The surface this binder covers is made mostly of loops, with a short piece of helix near the end of the target's chain. It mixes tryptophans and prolines with polar and acidic side chains, and it belongs to a bacterial RidA family protein.

The target's sequence is: MLDRYYLRPNDMWWRVENDELLYTPIVVVRGAEHSHVYLSGQLSRLPSGEVVGIGDMRAEIRQICENIKTGLNHVGATFDDVTRTATYVVAEHVEEYYAASAERFRYFKNVRPTSTVVPVVRLGKIECRVEIECEAIIESDRLPLEAMKQWMI

The starting binder is a helical minibinder of 94 residues: GAEEAMAEIKKIFKKKLKEVLAKFAEKNKGKAIGKSKRLRERLVIALQKLVQKLLLDPEVRAIAENAGLTPTEVASGLNPTLFEGREKFLEENN

This is the structural model for those sequences.
Amino acid sequence: MLDRYYLRPNDMWWRVENDELLYTPIVVVRGAEHSHVYLSGQLSRLPSGEVVGIGDMRAEIRQICENIKTGLNHVGATFDDVTRTATYVVAEHVEEYYAASAERFRYFKNVRPTSTVVPVVRLGKIECRVEIECEAIIESDRLPLEAMKQWMI
Amino acid sequence: GAEEAMAEIKKIFKKKLKEVLAKFAEKNKGKAIGKSKRLRERLVIALQKLVQKLLLDPEVRAIAENAGLTPTEVASGLNPTLFEGREKFLEENN
Repeated sequence: MLDRYYLRPNDMWWRVENDELLYTPIVVVRGAEHSHVYLSGQLSRLPSGEVVGIGDMRAEIRQICENIKTGLNHVGATFDDVTRTATYVVAEHVEEYYAASAERFRYFKNVRPTSTVVPVVRLGKIECRVEIECEAIIESDRLPLEAMKQWMI
Repeated sequence: GAEEAMAEIKKIFKKKLKEVLAKFAEKNKGKAIGKSKRLRERLVIALQKLVQKLLLDPEVRAIAENAGLTPTEVASGLNPTLFEGREKFLEENN
């Protein structure tokens, strides 16, 4: 028995084209005992769409992690629940990313999820050099279902 | 303080929300918005886009910055899916 919840919180950035939602920021697949959380890839963008940390890799990484924190909090998860990250870095900035990537440890204090880093030609927002997507697994009874309803699609 | 700043921002949001509702009703004139799940979802999208736009508004930004509120905190404090007059709007455009 699986329930699927699709959430679009207004304190996260998301896109619409021709009045149609292009992707869902958060999807939760709820099982009997544990639930899987999927976040869309996060860029260093505020809910306004504005980019933070242009030319400052540490600030860019911090804003990305703040956005991930916001998404995780909506579903009762924390960074301790993250099982997998995938990081996409504009190719010419990969070494700069590695030099600054320890900024993530301000957030991943107790766990190290699986990790993939992929150099790319560019990201969907030209000013952004890093995008991080993550997945989490939590006990189903931790889901704040009532609070989640306000953002359900 | 932060509570007073958020209250001021909510007043601005409420005023602009009325404008968005009027435009949405005119754009969908003759349609049963209250009975259509798809149109209700589009309305929620329109109001959430208002929140995104409000975060760029100079008056809102000044109020938030003076109170030490981040754009994320401001956005978290607004509720475009539950607003005063929602049921009446849906009934009037049913």

Every structure and binding effect here is computed, not measured.

At the outset, the binder's second helix runs past the target's Trp13, Trp14 and Val16 toward Ser48. Its third helix offers a salt bridge to the target's Glu50, and its fourth lies against Asn10, Asp11, Leu46 and Pro47. Each design makes one or two replacements in the incumbent, the best binder so far, and is compared with it.

A75E, in the binder's fourth helix, is predicted to destabilize the complex severely. Ala75 rests against the target's Asp11 and Pro47, whereas the glutamate version yields no reliable bound structure. A longer side chain probably crowds this spot while bringing a negative charge up to Asp11. The starting binder remains the incumbent.

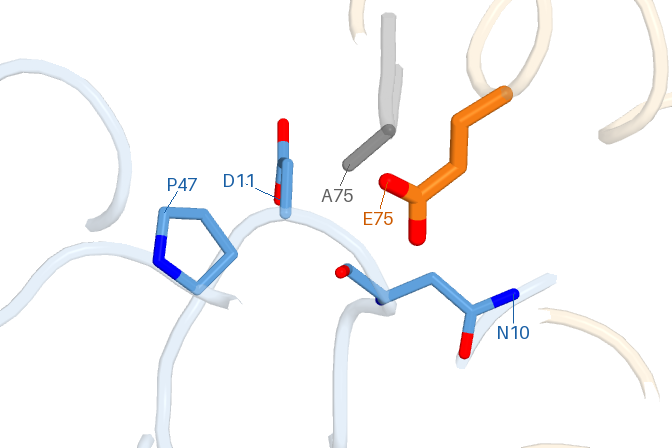
A75E beside the target's Asn10, Asp11 and Pro47, with the old side chain in gray, the new one in orange and target residues in blue. In every panel, a dashed line is a polar contact in that particular model; only those that persist from model to model count as bonds in the text.

R61K, in the third helix, is predicted to be harmless. Lysine forms the same salt bridge with the target's Glu50 that arginine does, suggesting that either positive group will serve. With nothing gained, Arg61 stays.

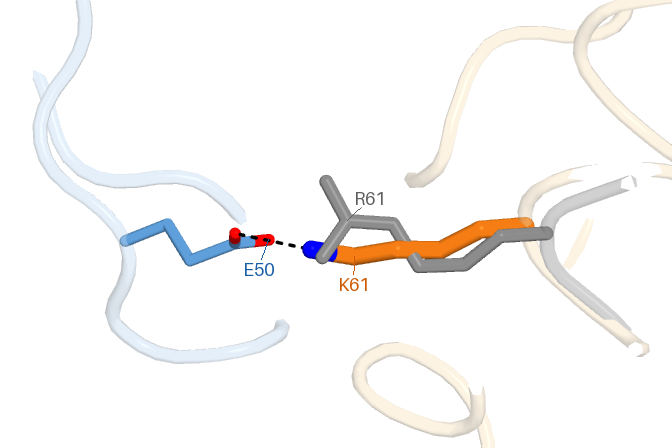
R61K and the target's Glu50.

The next design pairs R38K with R42K in the second helix, and it outperforms the incumbent in silico. Binder position 38 has no lasting contact with the target as either residue. Arg42 forms a salt bridge with the target's Glu20, while Lys42 only grazes Asp19. Losing a salt bridge is no obvious route to improvement, so the contacts leave this gain unexplained. Both lysines are carried forward.

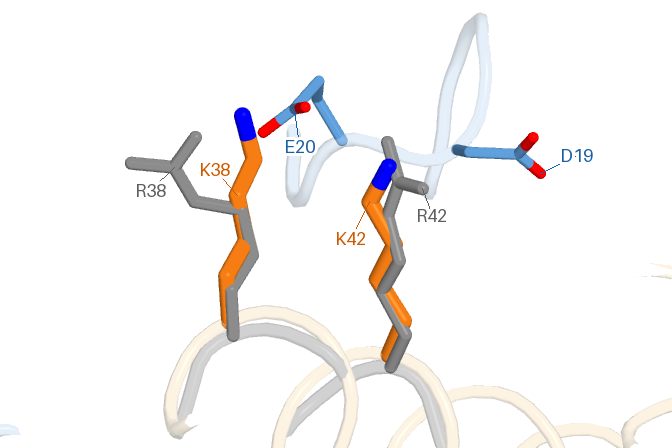
R42K and R38K, shown with the target's Asp19 and Glu20.

With E41Q and P71V, the design scores level with the incumbent. In the second helix, Glu41 gives up a salt bridge to the target's Arg8, and glutamine merely brushes Arg8 and Ile153. In the fourth, valine takes over proline's nonpolar contact with the target's Leu46. The binder's Pro80 also loses touch with Asn10. The salt bridge looks dispensable, but neither replacement is kept.

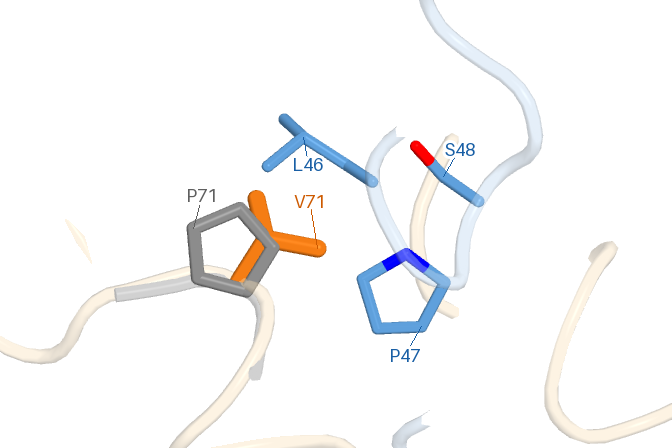
P71V near the target's Leu46, Pro47 and Ser48.

Combining A75P and S76D is predicted to be very harmful. Pro75 preserves the contacts that alanine makes in the incumbent, including a backbone hydrogen bond to the target's Asn10, and adds packing against that residue. Next door, Ser76 trades its hydrogen bond with the target's Asp11 for an aspartate that puts two negative charges close together. Repulsion is a likely cause, though proline may also strain the fourth helix. Both are discarded.

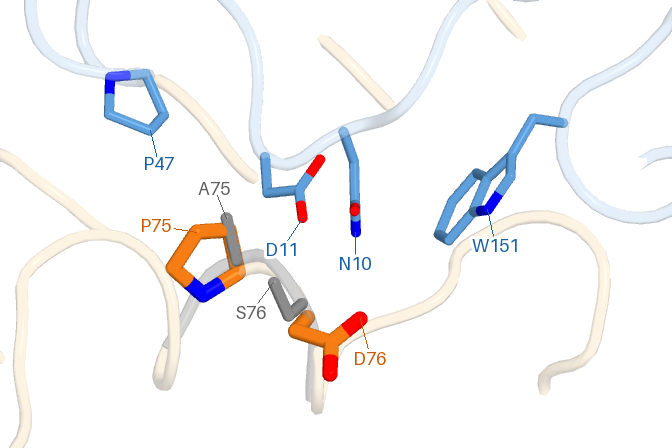
A75P and S76D among the target's Asn10, Asp11, Pro47 and Trp151.

A design carrying V51H and A75Y scores far below the incumbent. In the second helix, histidine keeps valine's contact with the target's Asn10 and adds a hydrogen bond to its backbone. Tyr75 still meets Asp11 and Pro47 but loses the backbone hydrogen bond to Asn10.

The whole binder shifts. Some new contacts appear, but its Leu55 leaves the target's Pro47 and Ser48, and its Leu56 leaves Ser48. The two larger rings plausibly prop the binder out of its seat, and the pair is dropped.

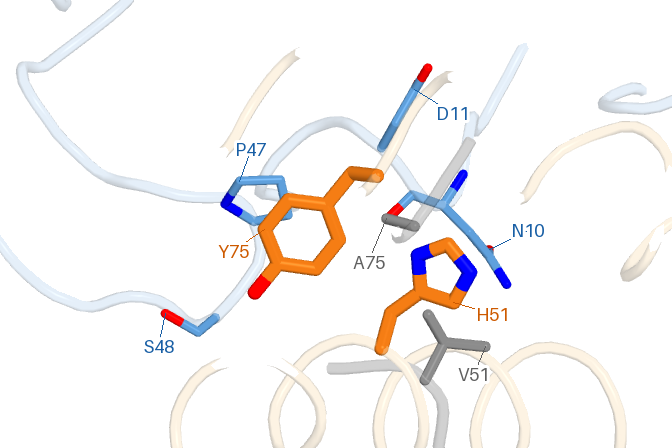
A75Y and V51H with the target's Asn10, Asp11, Pro47 and Ser48.

Q48N together with L55M, both in the second helix, underperforms in silico. The binder's Gln48 hydrogen-bonds to the side chain and backbone of the target's Arg8. Asparagine, one carbon shorter, stays against Trp14 but bonds to Asn10 instead. Met55 holds on to the target's Ser48 and lets go of Pro47. Shorter reach or the loss of leucine's branched shape could be responsible, and the incumbent stands.

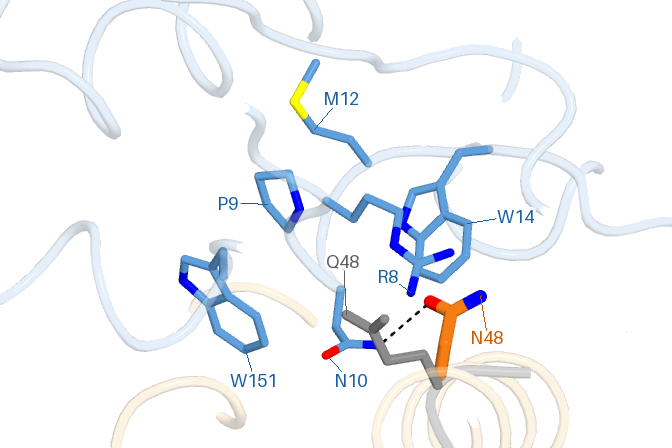
Q48N amid the target's Arg8, Asn10, Met12 and Trp14.

V51R and L56H are predicted to destabilize the complex greatly. Arg51, like histidine before it, adds a hydrogen bond to the backbone of the target's Asn10. His56, at the same helix's far end, scarcely reaches the target's Ser48, where leucine lies against both Ser48 and Glu50.

Despite a few gains elsewhere, the binder's Gln52 loses its hydrogen bond to the Trp14 backbone, Leu55 loses Pro47 and Ala75 loses Asp11. Extra hydrogen bonds apparently cannot pay for a disturbed fit, and neither replacement survives.

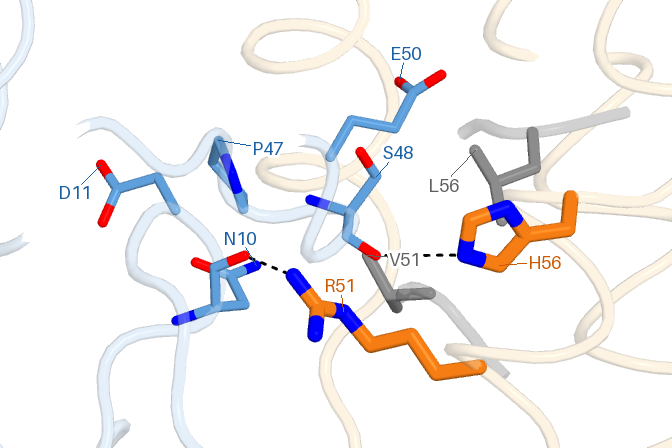
V51R and L56H with the target's Asn10, Pro47, Ser48 and Glu50.

T81S, in the fourth helix, is predicted to be helpful. Threonine only skims the target's Gln150, and serine makes no persistent contact, so the effect seems indirect. Nearby on the binder, Asn79 gains a hydrogen bond to the target's Asp11, Leu82 settles against Asn10 and Phe83 against Gln150. Meanwhile Pro80 loses Asn10, and Gln52 loses its bond to the Trp14 backbone. Removing a methyl group may let this stretch of helix sit more comfortably. Ser81 joins the incumbent.

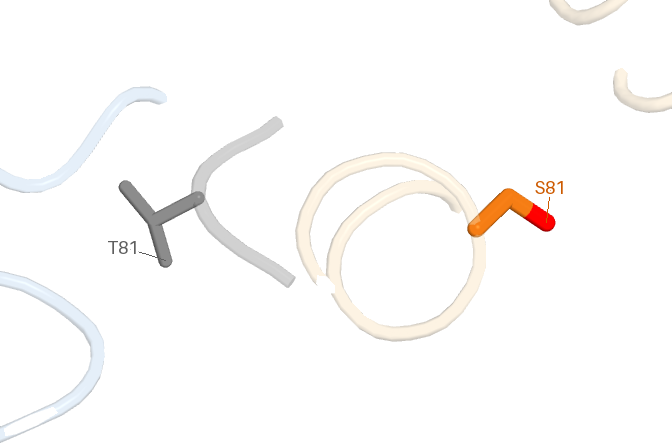
T81S, with the old binder laid onto the new pose and no target residue near enough to draw.

The design with V51A and Q52D underperforms badly in silico. In the incumbent, Val51 touches the target's Asn10 and Gln52 lies against Trp13; after the replacements, no dependable pose emerges. Both side chains get shorter, and one brings a negative charge to a surface that already has several. Either change might be to blame, and both are set aside.

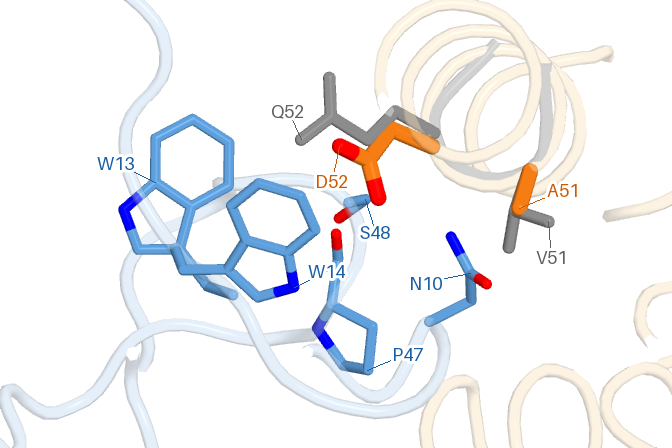
Q52D and V51A laid onto the earlier design's pose, near the target's Asn10, Trp13 and Trp14.

R61K comes up again, now in the updated incumbent, and scores about the same as its parent. Lysine once more preserves the salt bridge to the target's Glu50, which supports the idea that charge matters more here than the shape of the group carrying it. Arginine is retained.

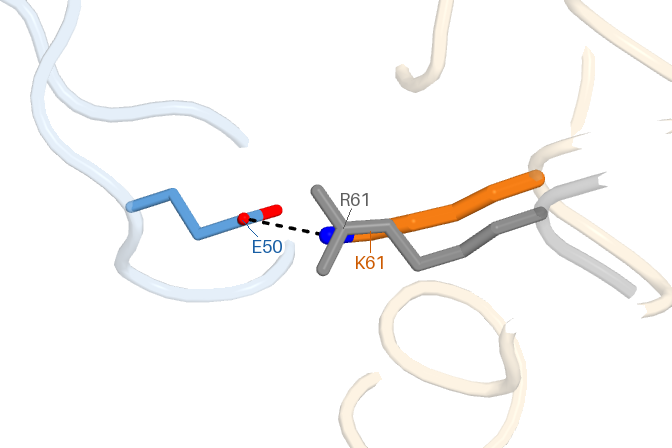
R61K facing the target's Glu50.

K49Y, in the second helix, is predicted to leave the stability of the complex essentially unchanged. Lysine's salt bridge with the target's Asp19 gives way to tyrosine packing against Val16, and the binder's Gln48 picks up a hydrogen bond to Asn10. The new contacts seem to make up for the lost charge pair without surpassing it, so Lys49 stays.

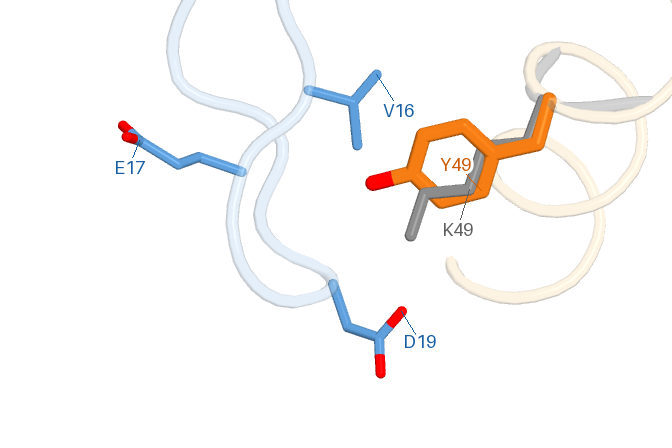
K49Y beside the target's Val16, Glu17 and Asp19.

Together, E41A and Q48E score below the incumbent. Glu41 by now lies against the target's Leu21, a contact that alanine loses as it barely reaches Arg8. The binder's Glu48 packs against Asn10 and Trp14 but lacks glutamine's hydrogen bond to the Trp14 backbone, as might be expected when a side chain can no longer donate one.

The binder's Gln52 regains its own bond to that backbone, but Ile45 and Lys49 both lose the target's Asp19. The cost cannot be assigned to one replacement, and neither is adopted.

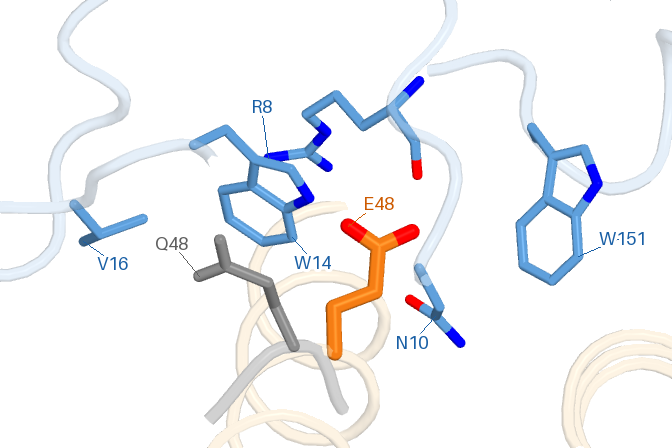
Q48E with the target's Arg8, Asn10, Trp14 and Val16.

V44W plus F83N is predicted to be harmful. In the second helix, Val44 touches the target's Arg8, Trp14 and Ile153; tryptophan gives up Arg8 and spreads onto Trp151 and Met152. In the fourth, Asn83 stays against the target's Gln150 and hydrogen-bonds to it, but loses phenylalanine's contact with Trp151. The binder's Asn79 also loses its bond to Asp11. Tryptophan may be too bulky, or the ring at position 83 may be missed. The incumbent is unchanged.

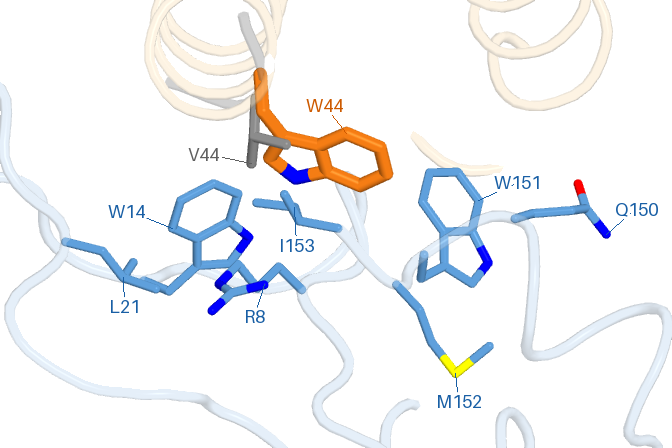
V44W against the target's Trp14, Trp151, Met152 and Ile153.

Making E41L and I45H in the second helix is predicted to destabilize the complex. Leu41 loses the target's Leu21 and has only glancing contact with Asp19 and Ile153. Ile45 spans the target's Val16, Asp19, Glu20 and Leu21, whereas histidine keeps the first two and turns toward Trp14.

The binder's Lys42 gains contact with Asp19, but Lys49 loses its salt bridge there and Phe83 comes off Trp151. A flat, polar ring may suit this patch less well than a branched hydrocarbon, although Leu41 could share the blame. Both are left behind.

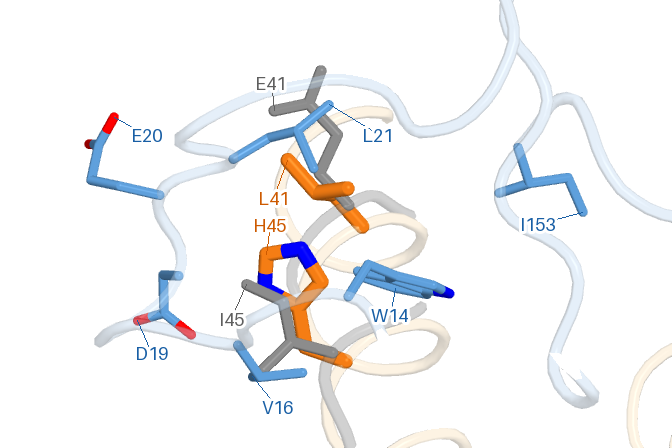
I45H and E41L near the target's Val16, Asp19, Glu20, Leu21 and Ile153.

Q52S with F83Y is predicted to be harmless. The binder's Ser52 leaves the target's Trp13 for Ser48, packing against it and bonding to its backbone. Tyr83 keeps the target's Gln150 but not Trp151. Position 52 can evidently be short in this setting, so the earlier trouble with aspartate may owe more to its charge or to the accompanying V51A. Neither replacement is taken up.

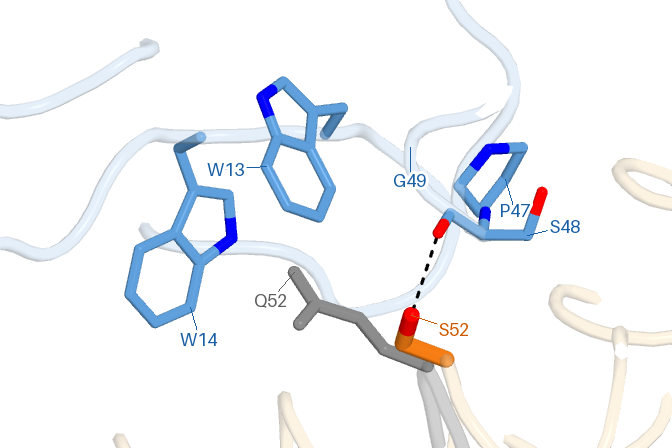
Q52S between the target's Trp13, Trp14 and Ser48.

A design with V44F and N79S scores above the incumbent. Phe44 leaves the target's Arg8 and Trp14 to lie on Met152 and Ile153, nonpolar partners well suited to an aromatic ring. In the fourth helix, Ser79 keeps asparagine's contact with the target's Trp151 and moves the hydrogen bond from Asp11 to Asn10.

The binder's Ala75 regains its backbone bond to Asn10, and Leu82 takes up contact with Trp151 as Phe83 releases it. Better nonpolar packing and the rearranged hydrogen bonds may both contribute. The two replacements are carried forward together.

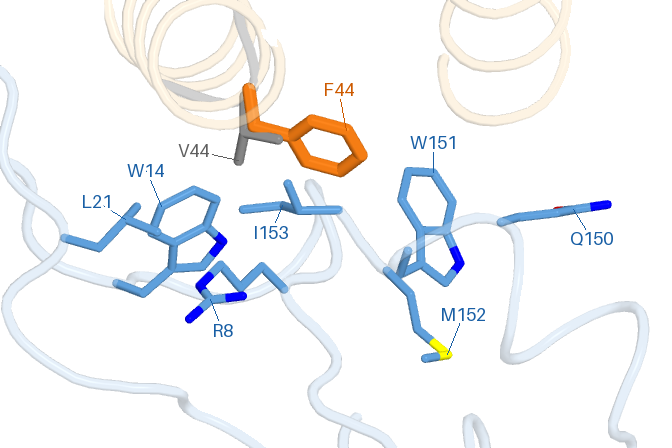
V44F with the target's Arg8, Trp14, Met152 and Ile153.

V51T and F83Y perform on a par with the incumbent in silico. Threonine is close to valine in size and shape, and like valine it now makes only slight contact with the target's Asn10. Tyrosine lies against Gln150 just as phenylalanine does, with no evident benefit from its hydroxyl. Val51 and Phe83 remain.

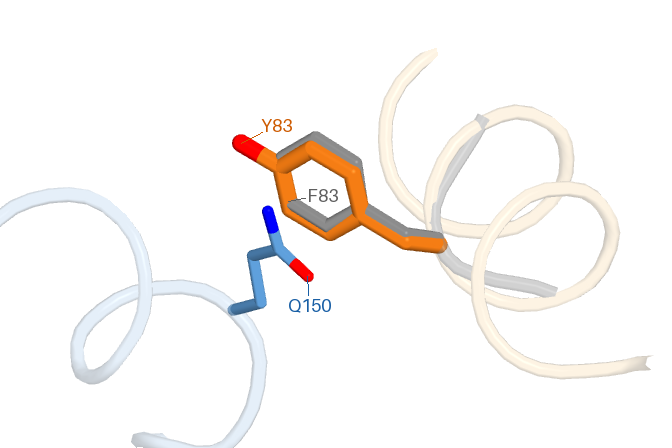
F83Y next to the target's Gln150.

The best design overall carries R38K, R42K, V44F, N79S and T81S. It far outperforms the starting binder in silico, and its interface is predicted with confidence.

Its sequence is: GAEEAMAEIKKIFKKKLKEVLAKFAEKNKGKAIGKSKKLREKLFIALQKLVQKLLLDPEVRAIAENAGLTPTEVASGLSPSLFEGREKFLEENN

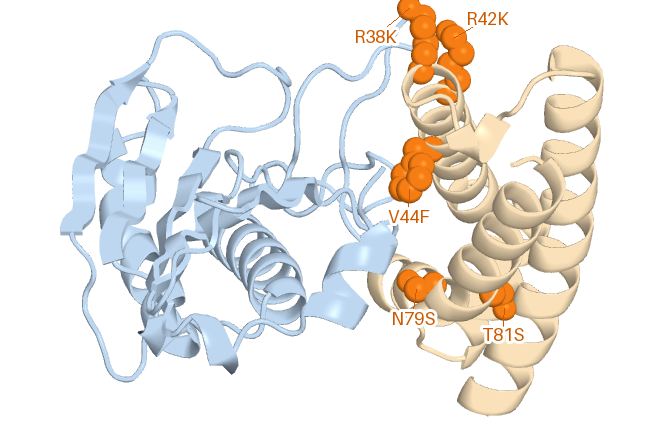
The final complex, with the target in pale blue, the binder in pale orange and side chains that differ from the start as orange spheres.

Along the binder's second helix, the predictions favor nonpolar side chains matched to the target's loops: Phe44 on Met152 and Ile153, Ile45 across Val16 and Leu21, and Leu55 and Leu56 along the stretch from Pro47 to Glu50. Between them, the binder's neutral Gln48 and Gln52 lie against the target's Trp14 and Trp13 and bond to its backbone at Met12 and Trp14. Either arginine or lysine at binder position 61 pairs with the target's Glu50, while the salt bridge from Lys49 to Asp19 appears exchangeable for packing.

Around the target's Asn10 and Asp11, the predictions favor small, uncharged binder residues: alanine at 75, serine at 76 and 79, and valine or threonine at 51. Serine is also preferred just off the interface at 81. Further along, the binder's Leu82 covers the target's Asn10 and Trp151, an aromatic ring at 83 rests on Gln150, and Arg86 bonds to the Gln150 backbone.

The changes to avoid, though most were tested only in pairs, are acidic side chains at binder positions 48, 52, 75 and 76, bulky ones at 51 and 75, and histidine in place of Ile45 or Leu56. On this surface, a new hydrogen bond is not expected to rescue a design that upsets the close fit around it.